# Fitting a minibinder to a transcriptional regulator

The surface covered on the target, a transcriptional regulator, spans helices, strands and a proline-rich loop. Hydrophobic side chains there sit among positively charged arginines. The binder is a helical miniprotein of 69 residues.

Target sequence: MREKTERIVREWGDACDAEVSIAVLGGAWKPSILSLLGEHEVLRFGELSRLLDEPTARVLTRQLRELEDDGLLIRTVYRQVPPKVEYRLSDLGRGSMPLVEALTDWGGRYAAHQRRELAQPPAESTPLDELEAADAR

Starting binder sequence: GPEYTLDALRRAARDDPFDTVEYFASEGEIEPLRRFLRVLEALPPSPELQEIIELAREILREDEERRRR

Here is the predicted structure of the unmutated complex.
């Protein structure tokens, strides 16, 4: 468990359990990583990178280390040449899947709602696109 | 552990350089990582390769900083 997560569990777990969930699952890629591992069972770093539409390697490395330190995934090392490293959900990480799925579902509904609002007539280019086209002359 | 010959490092650089950097970093195998970085730097440049090179360089710099007190 990360020190940041440990502090939140100690200080806020009695007051608001939702803040623990946000601290553990919050991050640019963490829900997506957990979802992919739930779907594919076992993935390597390069496979995760490609499936996530290629985050920077630094970002992906940090997200995976934090999830491992918080006990949500298991890193398995095969000492061979070239080395092989695999990631999978722990039992604790698997227990988070209903929440990850709910976040995905609600996020999709929210995005669809906003897209309908943005698609209201008239179908014009954005003001920025109009300004850029005028400048290109 | 496994032998990290130059040919083995070149094969790793071709086949799965991300996994290889992650392996050396997380196992604390700093000298193999330095040698792997040299192999990566000798390859024709690409955006993906540059990201891997930058990751390896950052890991080595952070390791040097941790060894200082």
């Amino acid at each position: 468990m990360r020190e940041k997560t440990e502090r939140i569990v100690r200080e806020w777990g009695d007051a608001c359990d939702a803040e623990v969930s946000i601290a553990v699952l919050g991050g640019a890629w963490k829900p997506s990583i957990l979802s992919l591992l739930g779907e594919h069972e076992v993935l390597r770093f390069g496979e995760l990178s490609r499936l996530l539409d290629e985050p920077t390697a630094r970002v992906l490395t940090r997200q995976l280390r934090e999830l491992e330190d918080d006990g949500l995934l298991i890193r398995t090392v095969y000492r061979q040449v070239p080395p092989k490293v695999e990631y999978r959900l722990s039992d604790l990480g698997r227990g988070s899947m209903p929440l990850v799925e709910a976040l995905t579902d609600w996020g999709g509904r929210y995005a669809a709602h906003q897209r309908r609002e943005l698609a209201q007539p008239p179908a014009e280019s954005t003001p920025l696109d109009e300004l850029e086209a005028a400048d290109a002359r | 552990g496994p032998e990290y010959t130059l040919d083995a490092l070149r094969r790793a650089a071709r086949d799965d350089p991300f996994d290889t950097v992650e392996y050396f970093a997380s196992e604390g195998e700093i000298e193999p990582l330095r040698r792997f970085l040299r192999v990566l730097e000798a390859l024709p440049p690409s955006p993906e390769l540059q990201e891997i090179i930058e990751l390896a360089r950052e890991i080595l710099r952070e390791d040097e900083e941790r060894r200082r007190r």

Binder helix 2 lies across target Arg44, Phe45 and Arg75, while helix 4 meets target Ala57 and Arg58. Each candidate is made from the best design so far, called the parent, and compared with it. However plausible, all structures and binding effects here are computed, not measured.

## Tryptophan in place of Asp19

What does tryptophan in place of binder Asp19 do to affinity for the target?

Result: It lowers predicted affinity. Aspartate forms a salt bridge with target Arg44 and hydrogen-bonds to the backbone of target Phe45 and Gly46. The candidate cannot be placed reliably, but a bulky, uncharged ring is unlikely to reproduce those interactions.

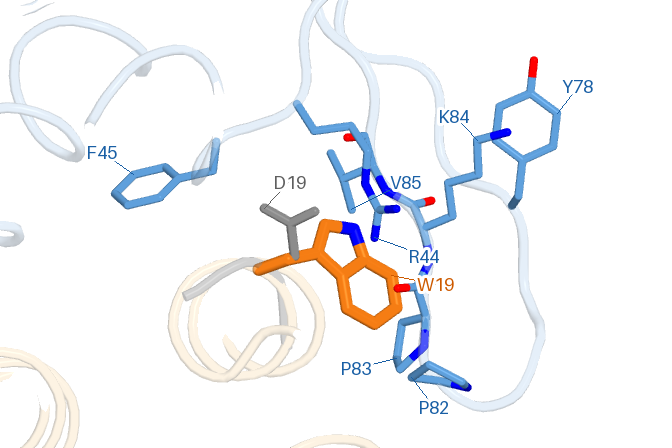
Tryptophan (orange) in place of binder Asp19 (gray), laid onto the parent's pose, with target residues including Arg44, Phe45 and Pro83 in blue. These views use one predicted model apiece and draw its polar contacts as dashes; a bond that most other predictions lack is treated as absent in the text.

## Proline in place of Arg11

Does proline in place of binder Arg11 do anything to binding at all?

Result: Not really, it is predicted to be neutral, and the parent stays. Arg11, in helix 1, only grazes target Val81, so there may be little to lose. How the proline candidate sits is uncertain.

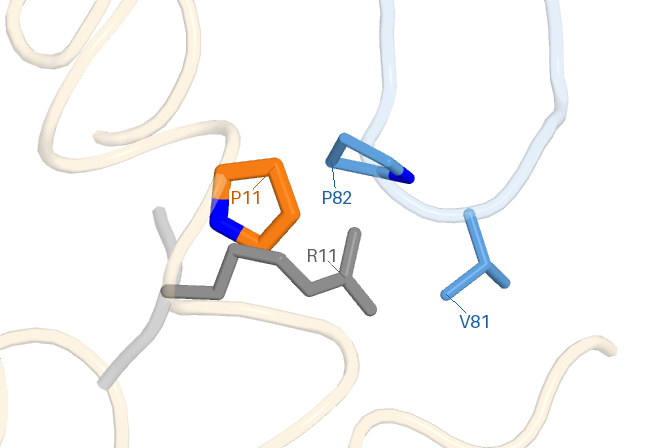
Proline in place of binder Arg11, with target Val81 and Pro82.

## Aspartate in place of Phe18

What's the verdict on aspartate in place of binder Phe18?

Result: Neutral. Predicted binding is about the same, so phenylalanine stays. Its ring, on helix 2, rests against target Phe45 and Ala57. The candidate has no dependable placement, and the contacts do not explain this tolerance.

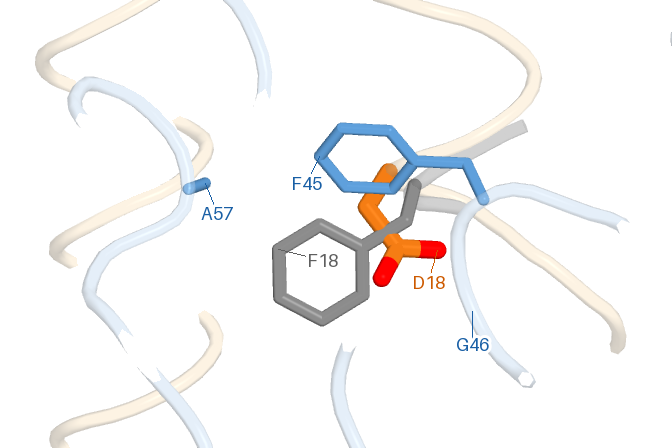
Aspartate in place of binder Phe18, with target Phe45, Gly46 and Ala57.

## Glutamine in place of Ser26

What does glutamine in place of binder Ser26 do to affinity?

Result: It leaves predicted affinity about unchanged and is not kept. Serine, on helix 2, hydrogen-bonds to target Arg75. Glutamine has a longer reach, but this model is too uncertain to show a partner for it.

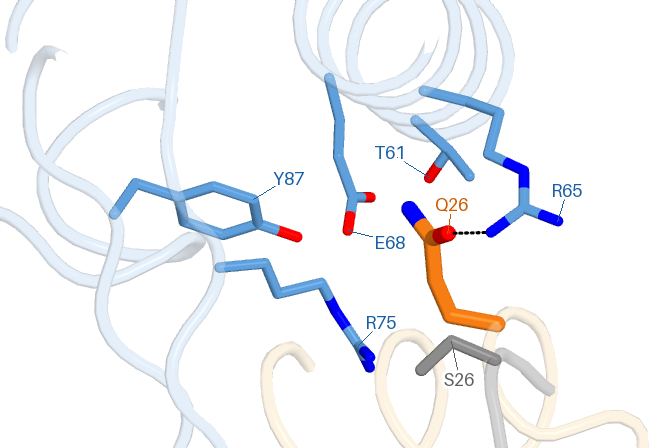
Glutamine in place of binder Ser26, with target Arg65, Arg75 and Tyr87.

## Valine in place of Pro2, leucine in place of Glu22

Do valine in place of binder Pro2 and leucine in place of Glu22 do anything to binding?

Result: Not really, the pair is computed to be neutral, and the parent stays. Valine gives up proline's packing against target Arg79 and Val81. Leucine still touches target Phe45 but loses glutamate's salt bridge to Arg75 and hydrogen bond to Tyr87.

Other contacts shift, perhaps in compensation. Binder Asp19 moves its hydrogen bonding from the target backbone at Phe45 and Gly46 to Val85, and binder Asp16 meets target Pro82, although binder Tyr23 loses its bond to target Arg79.

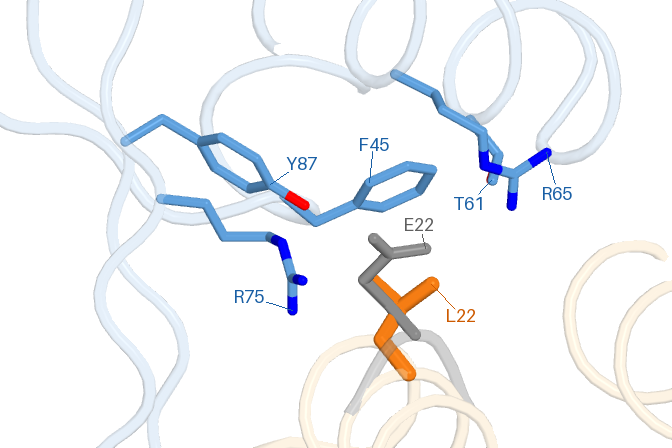
Leucine in place of binder Glu22, with target Phe45, Arg75 and Tyr87.

## Histidine in place of Asp19, lysine in place of Leu55

What's the verdict on histidine in place of binder Asp19 with lysine in place of Leu55?

Result: Unfavourable, with weaker predicted binding. The pair removes the charge that Asp19 offers target Arg44 and adds one where Leu55, on helix 4, lies against target Ala57. Either could hurt, and the candidate's position is unresolved.

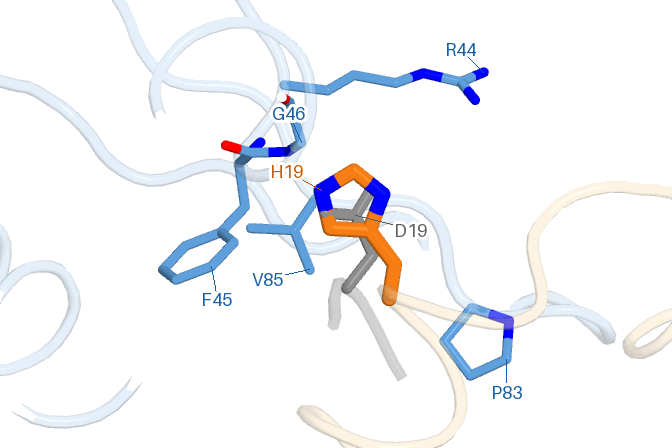
Histidine in place of binder Asp19, with target Arg44, Phe45 and Gly46.

## Serine in place of Glu22, tyrosine in place of Glu58

What do serine in place of binder Glu22 and tyrosine in place of Glu58 do to affinity?

Result: They lower predicted affinity. In the parent, these glutamates form salt bridges with target Arg75 and Arg58 respectively. Losing negative charge on this basic surface is a plausible cause, though no trustworthy structure emerges and neither substitution can be singled out.

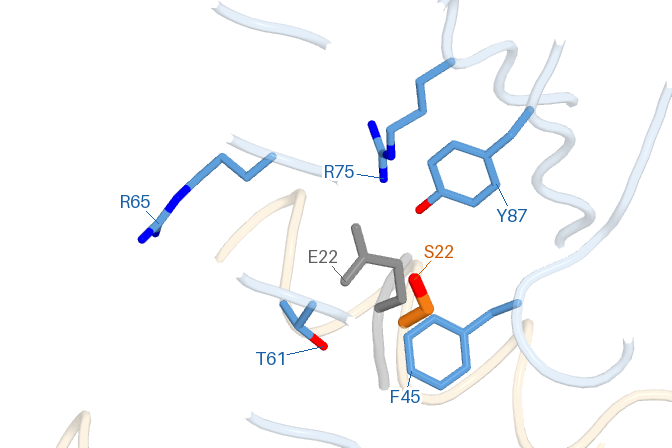
Serine in place of binder Glu22, with target Phe45, Arg75 and Tyr87.

## Phenylalanine in place of Leu55

Does phenylalanine in place of binder Leu55 do anything to binding?

Result: Yes, it strengthens predicted binding, and this candidate becomes the parent. Leucine reaches only target Ala57, whereas the ring also lies against Arg58 and Thr61, probably fitting that target helix better. Binder Asp19 gains packing with target Phe45, while binder Ser26 loses its hydrogen bond to target Arg75.

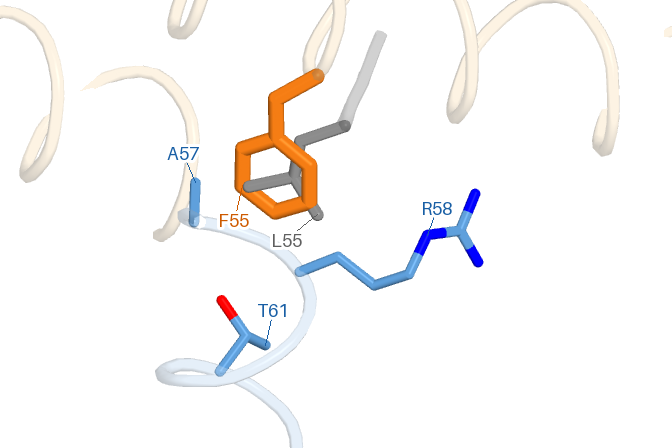
Phenylalanine in place of binder Leu55, with target Ala57, Arg58 and Thr61.

## Leucine in place of Glu22

What's the verdict on leucine in place of binder Glu22 by itself?

Result: Unfavourable, with much weaker predicted binding. The candidate finds no convincing position, and leucine cannot supply glutamate's polar bonds to target Arg75 and Tyr87. Its earlier neutral showing comes with Val2, another parent and shifted contacts, so the cost apparently depends on context.

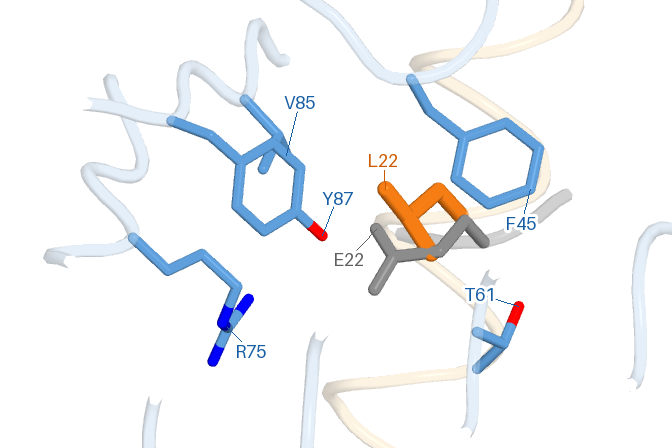
Leucine in place of binder Glu22, with target Phe45, Arg75, Val85 and Tyr87.

## Arginine in place of Glu58

What does arginine in place of binder Glu58 do to affinity?

Result: It lowers modelled affinity. This helix 4 side chain still touches the target's Arg58, but the salt bridge gives way to neighbouring positive charges, which presumably repel.

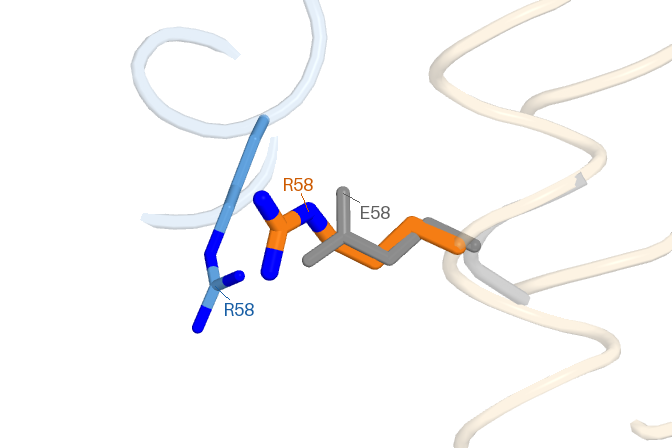
Arginine in place of binder Glu58, with target Arg58.

## Aspartate in place of Glu51

Does aspartate in place of binder Glu51 do anything to binding at all?

Result: Yes, it strengthens predicted binding, and Asp51 joins Phe55 in the parent. Either acid, on helix 4, packs against target Thr56 and hydrogen-bonds to the backbone of Ala57. The shorter one may hold that bond with less loss of freedom, but the contacts show no clear cause. Binder Phe18 and Asp19 even lose some packing.

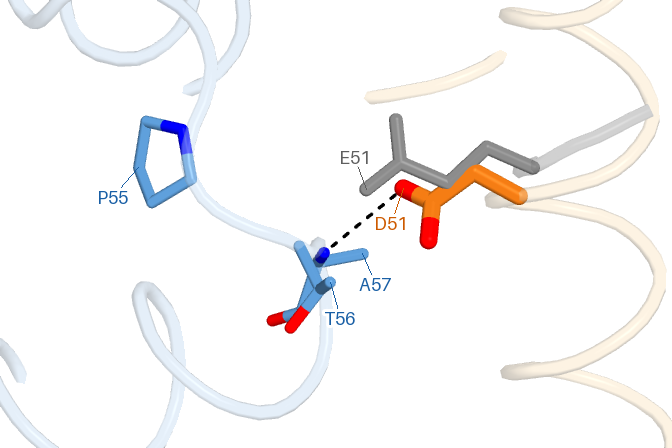
Aspartate in place of binder Glu51, with target Pro55, Thr56 and Ala57.

## Valine in place of Glu22

What's the verdict on valine in place of binder Glu22?

Result: Unfavourable, as binding is expected to weaken. Valine keeps contact with target Phe45 but drops the bonds to Arg75 and Tyr87. Binder Thr20 and Ser26 regain contact with target Pro83 and Arg75 respectively, apparently too little to compensate.

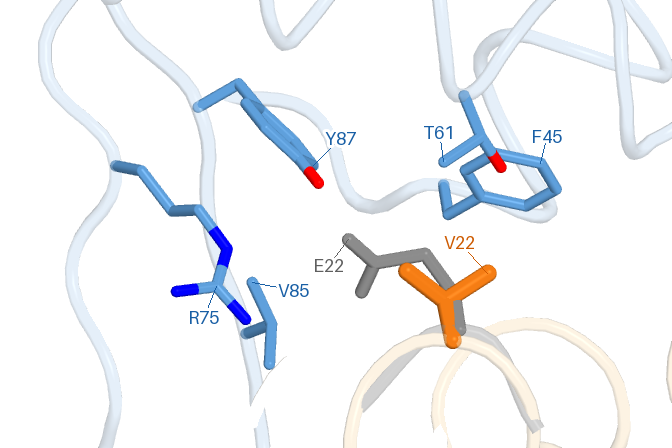
Valine in place of binder Glu22, with target Phe45, Arg75 and Tyr87.

## Proline in place of Ser26, arginine in place of Phe55

What do proline in place of binder Ser26 and arginine in place of Phe55 do to affinity?

Result: They lower predicted affinity sharply. Ser26 only brushes target Arg75, but proline may distort helix 2. Arginine replaces a well-packed ring with positive charge near target Arg58. With the candidate's placement unsettled, either or both could be responsible.

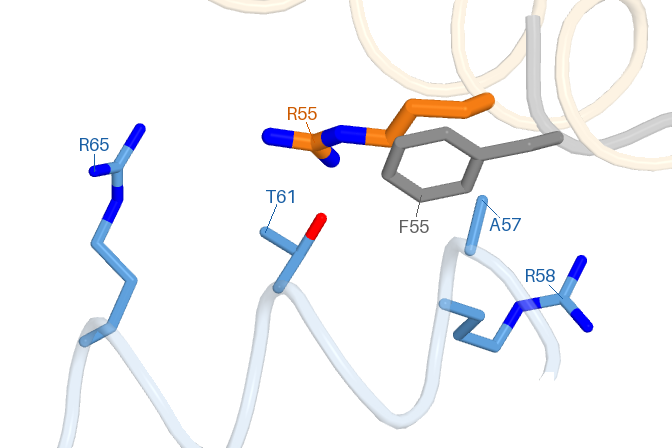
Arginine in place of binder Phe55, with target Ala57, Arg58, Thr61 and Arg65.

## Arginine in place of Ala12, glutamine in place of Ser26

Do arginine in place of binder Ala12 and glutamine in place of Ser26 do anything to binding?

Result: Yes, they strengthen predicted binding, and both enter the parent. On helix 1, arginine rests against target Pro82, which alanine hardly reaches. Glutamine turns serine's faint contact with target Arg75 into packing and hydrogen-bonds to target Arg65. Binder Phe18 also meets target Ser49, while binder Tyr4 and Tyr23 lose some packing. This candidate alone cannot divide the credit.

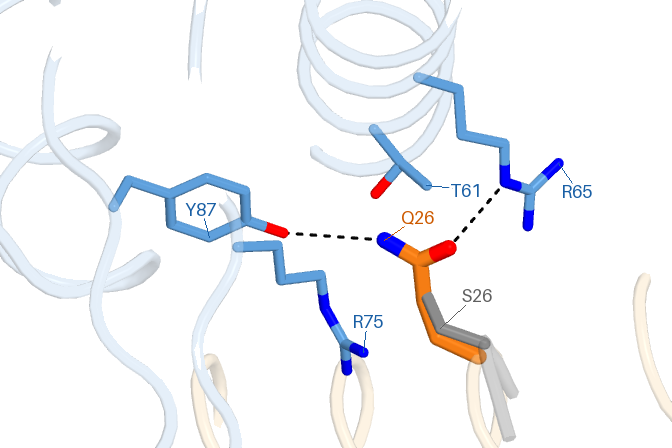
Glutamine in place of binder Ser26, with target Thr61, Arg65 and Arg75.

## Aspartate in place of Glu22, glutamine in place of Ile52

What's the verdict on aspartate in place of binder Glu22 with glutamine in place of Ile52?

Result: Unfavourable, with far weaker computed binding. Aspartate keeps target Phe45 and Tyr87 and adds a hydrogen bond to Thr61, but loses the Arg75 salt bridge, perhaps for lack of reach. Binder position 52 only skims target Ala57 either way, though a polar residue there might unsettle the binder's own packing. Their effects cannot be separated.

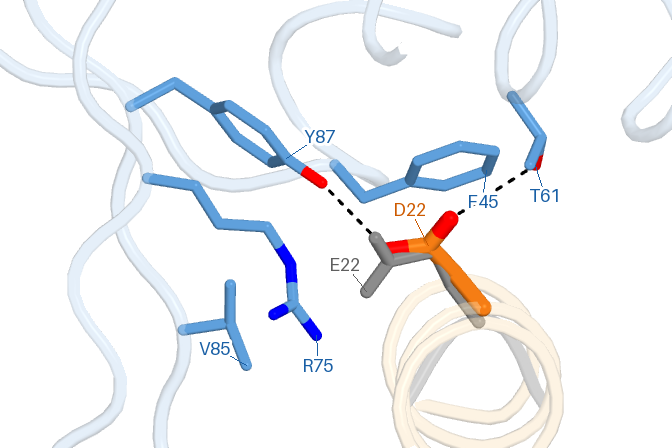
Aspartate in place of binder Glu22, with target Phe45, Thr61, Arg75 and Tyr87.

## Valine in place of Pro2

What does valine in place of binder Pro2 do to affinity on its own?

Result: It lowers predicted affinity. In this background, neither residue at this loop position holds a lasting target contact, so there is no direct explanation. Elsewhere, binder Phe18 leaves target Ser49, and binder Glu48 approaches the like-charged target Glu54.

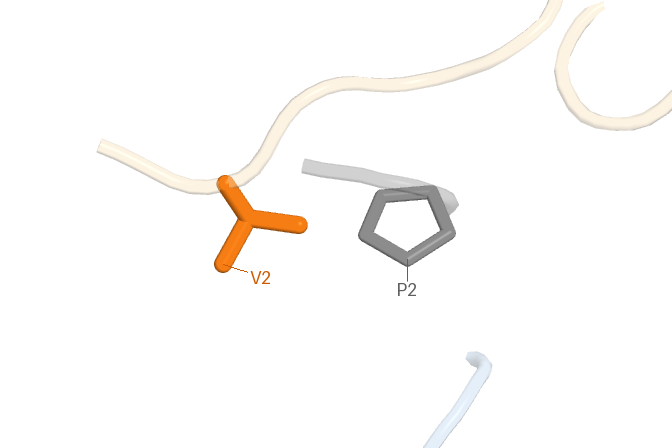
Valine in place of binder Pro2, with the parent laid onto the candidate's pose and no target residue near enough to draw.

## Tryptophan in place of Phe55

Does tryptophan in place of binder Phe55 do anything to binding?

Result: Yes, it greatly weakens predicted binding. Both rings touch target Ala57, Arg58 and Thr61, so the contacts do not account for the drop. The larger ring may simply fit less comfortably.

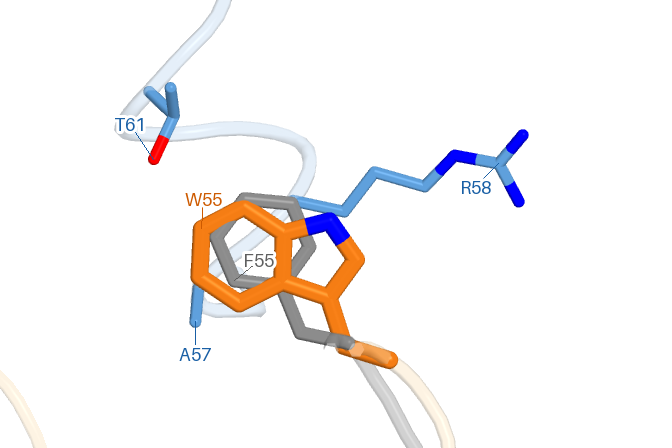
Tryptophan in place of binder Phe55, with target Ala57, Arg58 and Thr61.

## Serine in place of Gln26

What's the verdict on serine in place of binder Gln26?

Result: Unfavourable, with weaker modelled binding. Serine hydrogen-bonds to target Arg75 but gives up glutamine's packing there and its bond to target Arg65. Because binder Arg12 remains, this isolates a benefit from glutamine in this parent, one not seen in the starting design.

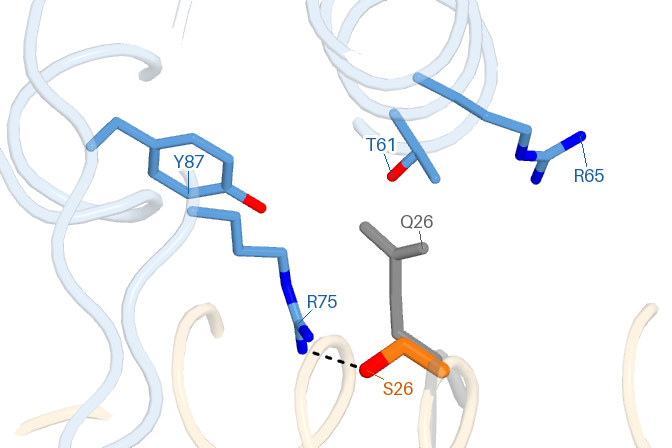
Serine in place of binder Gln26, with target Arg65 and Arg75.

## Alanine in place of Phe18

What does alanine in place of binder Phe18 do to affinity?

Result: It leaves predicted affinity about unchanged, and the parent stays. Alanine still touches target Phe45 but no longer Ser49 or Ala57. Together with the neutral aspartate substitution, this suggests that the ring contributes little despite its contacts.

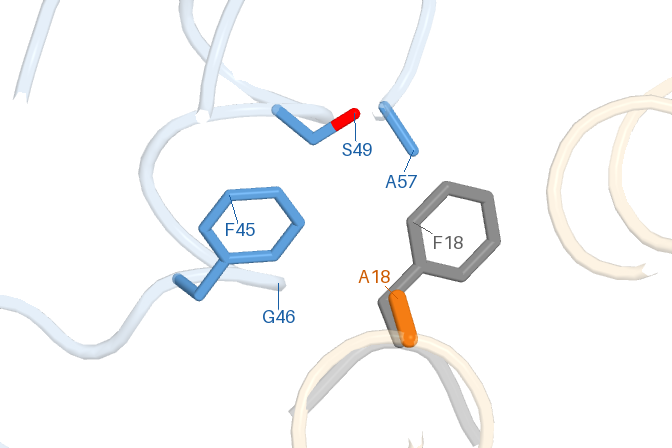
Alanine in place of binder Phe18, with target Phe45, Ser49 and Ala57.

## What does this target want from a binder?

The best design has arginine in place of Ala12, glutamine in place of Ser26, aspartate in place of Glu51 and phenylalanine in place of Leu55. Its predicted binding is far better than the starting design's, and its interface is modelled with confidence.

Final binder sequence: GPEYTLDALRRRARDDPFDTVEYFAQEGEIEPLRRFLRVLEALPPSPELQDIIEFAREILREDEERRRR

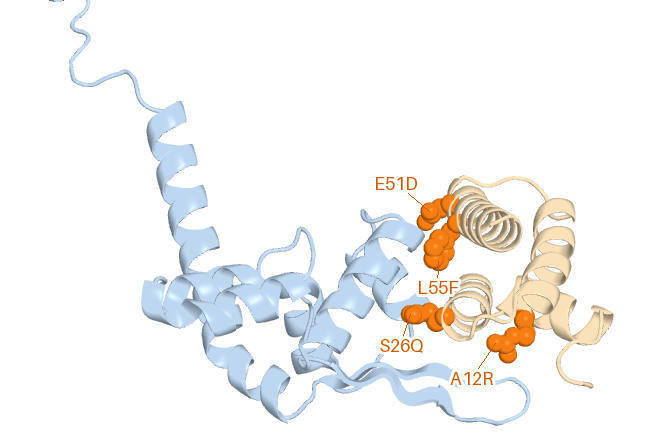
The whole final complex, with the target pale blue, the binder pale orange and side chains that differ from the start as orange spheres.

The predictions favour acids facing the target's arginines: binder Asp19 at target Arg44 and the adjoining backbone, Glu22 at target Arg75 and Tyr87, and Glu58 at target Arg58. Binder Asp16, Tyr23 and Glu27 also bond to target arginines, though their importance is untested.

On binder helix 4, the models prefer a short acid at position 51, by the backbone of target Ala57, and phenylalanine over leucine or tryptophan at 55. With those and Arg12 present, they favour glutamine at 26, long enough to reach target Arg65. Arg12's own contribution is unknown, and binder position 18 appears tolerant.

The predictions argue against positive charge facing target Arg58, an oversized ring at binder position 55, and replacing Asp19 or, in the final design, Pro2. They also discourage shortening Glu22 or removing its charge, a change tolerated only in a candidate whose other contacts rearrange.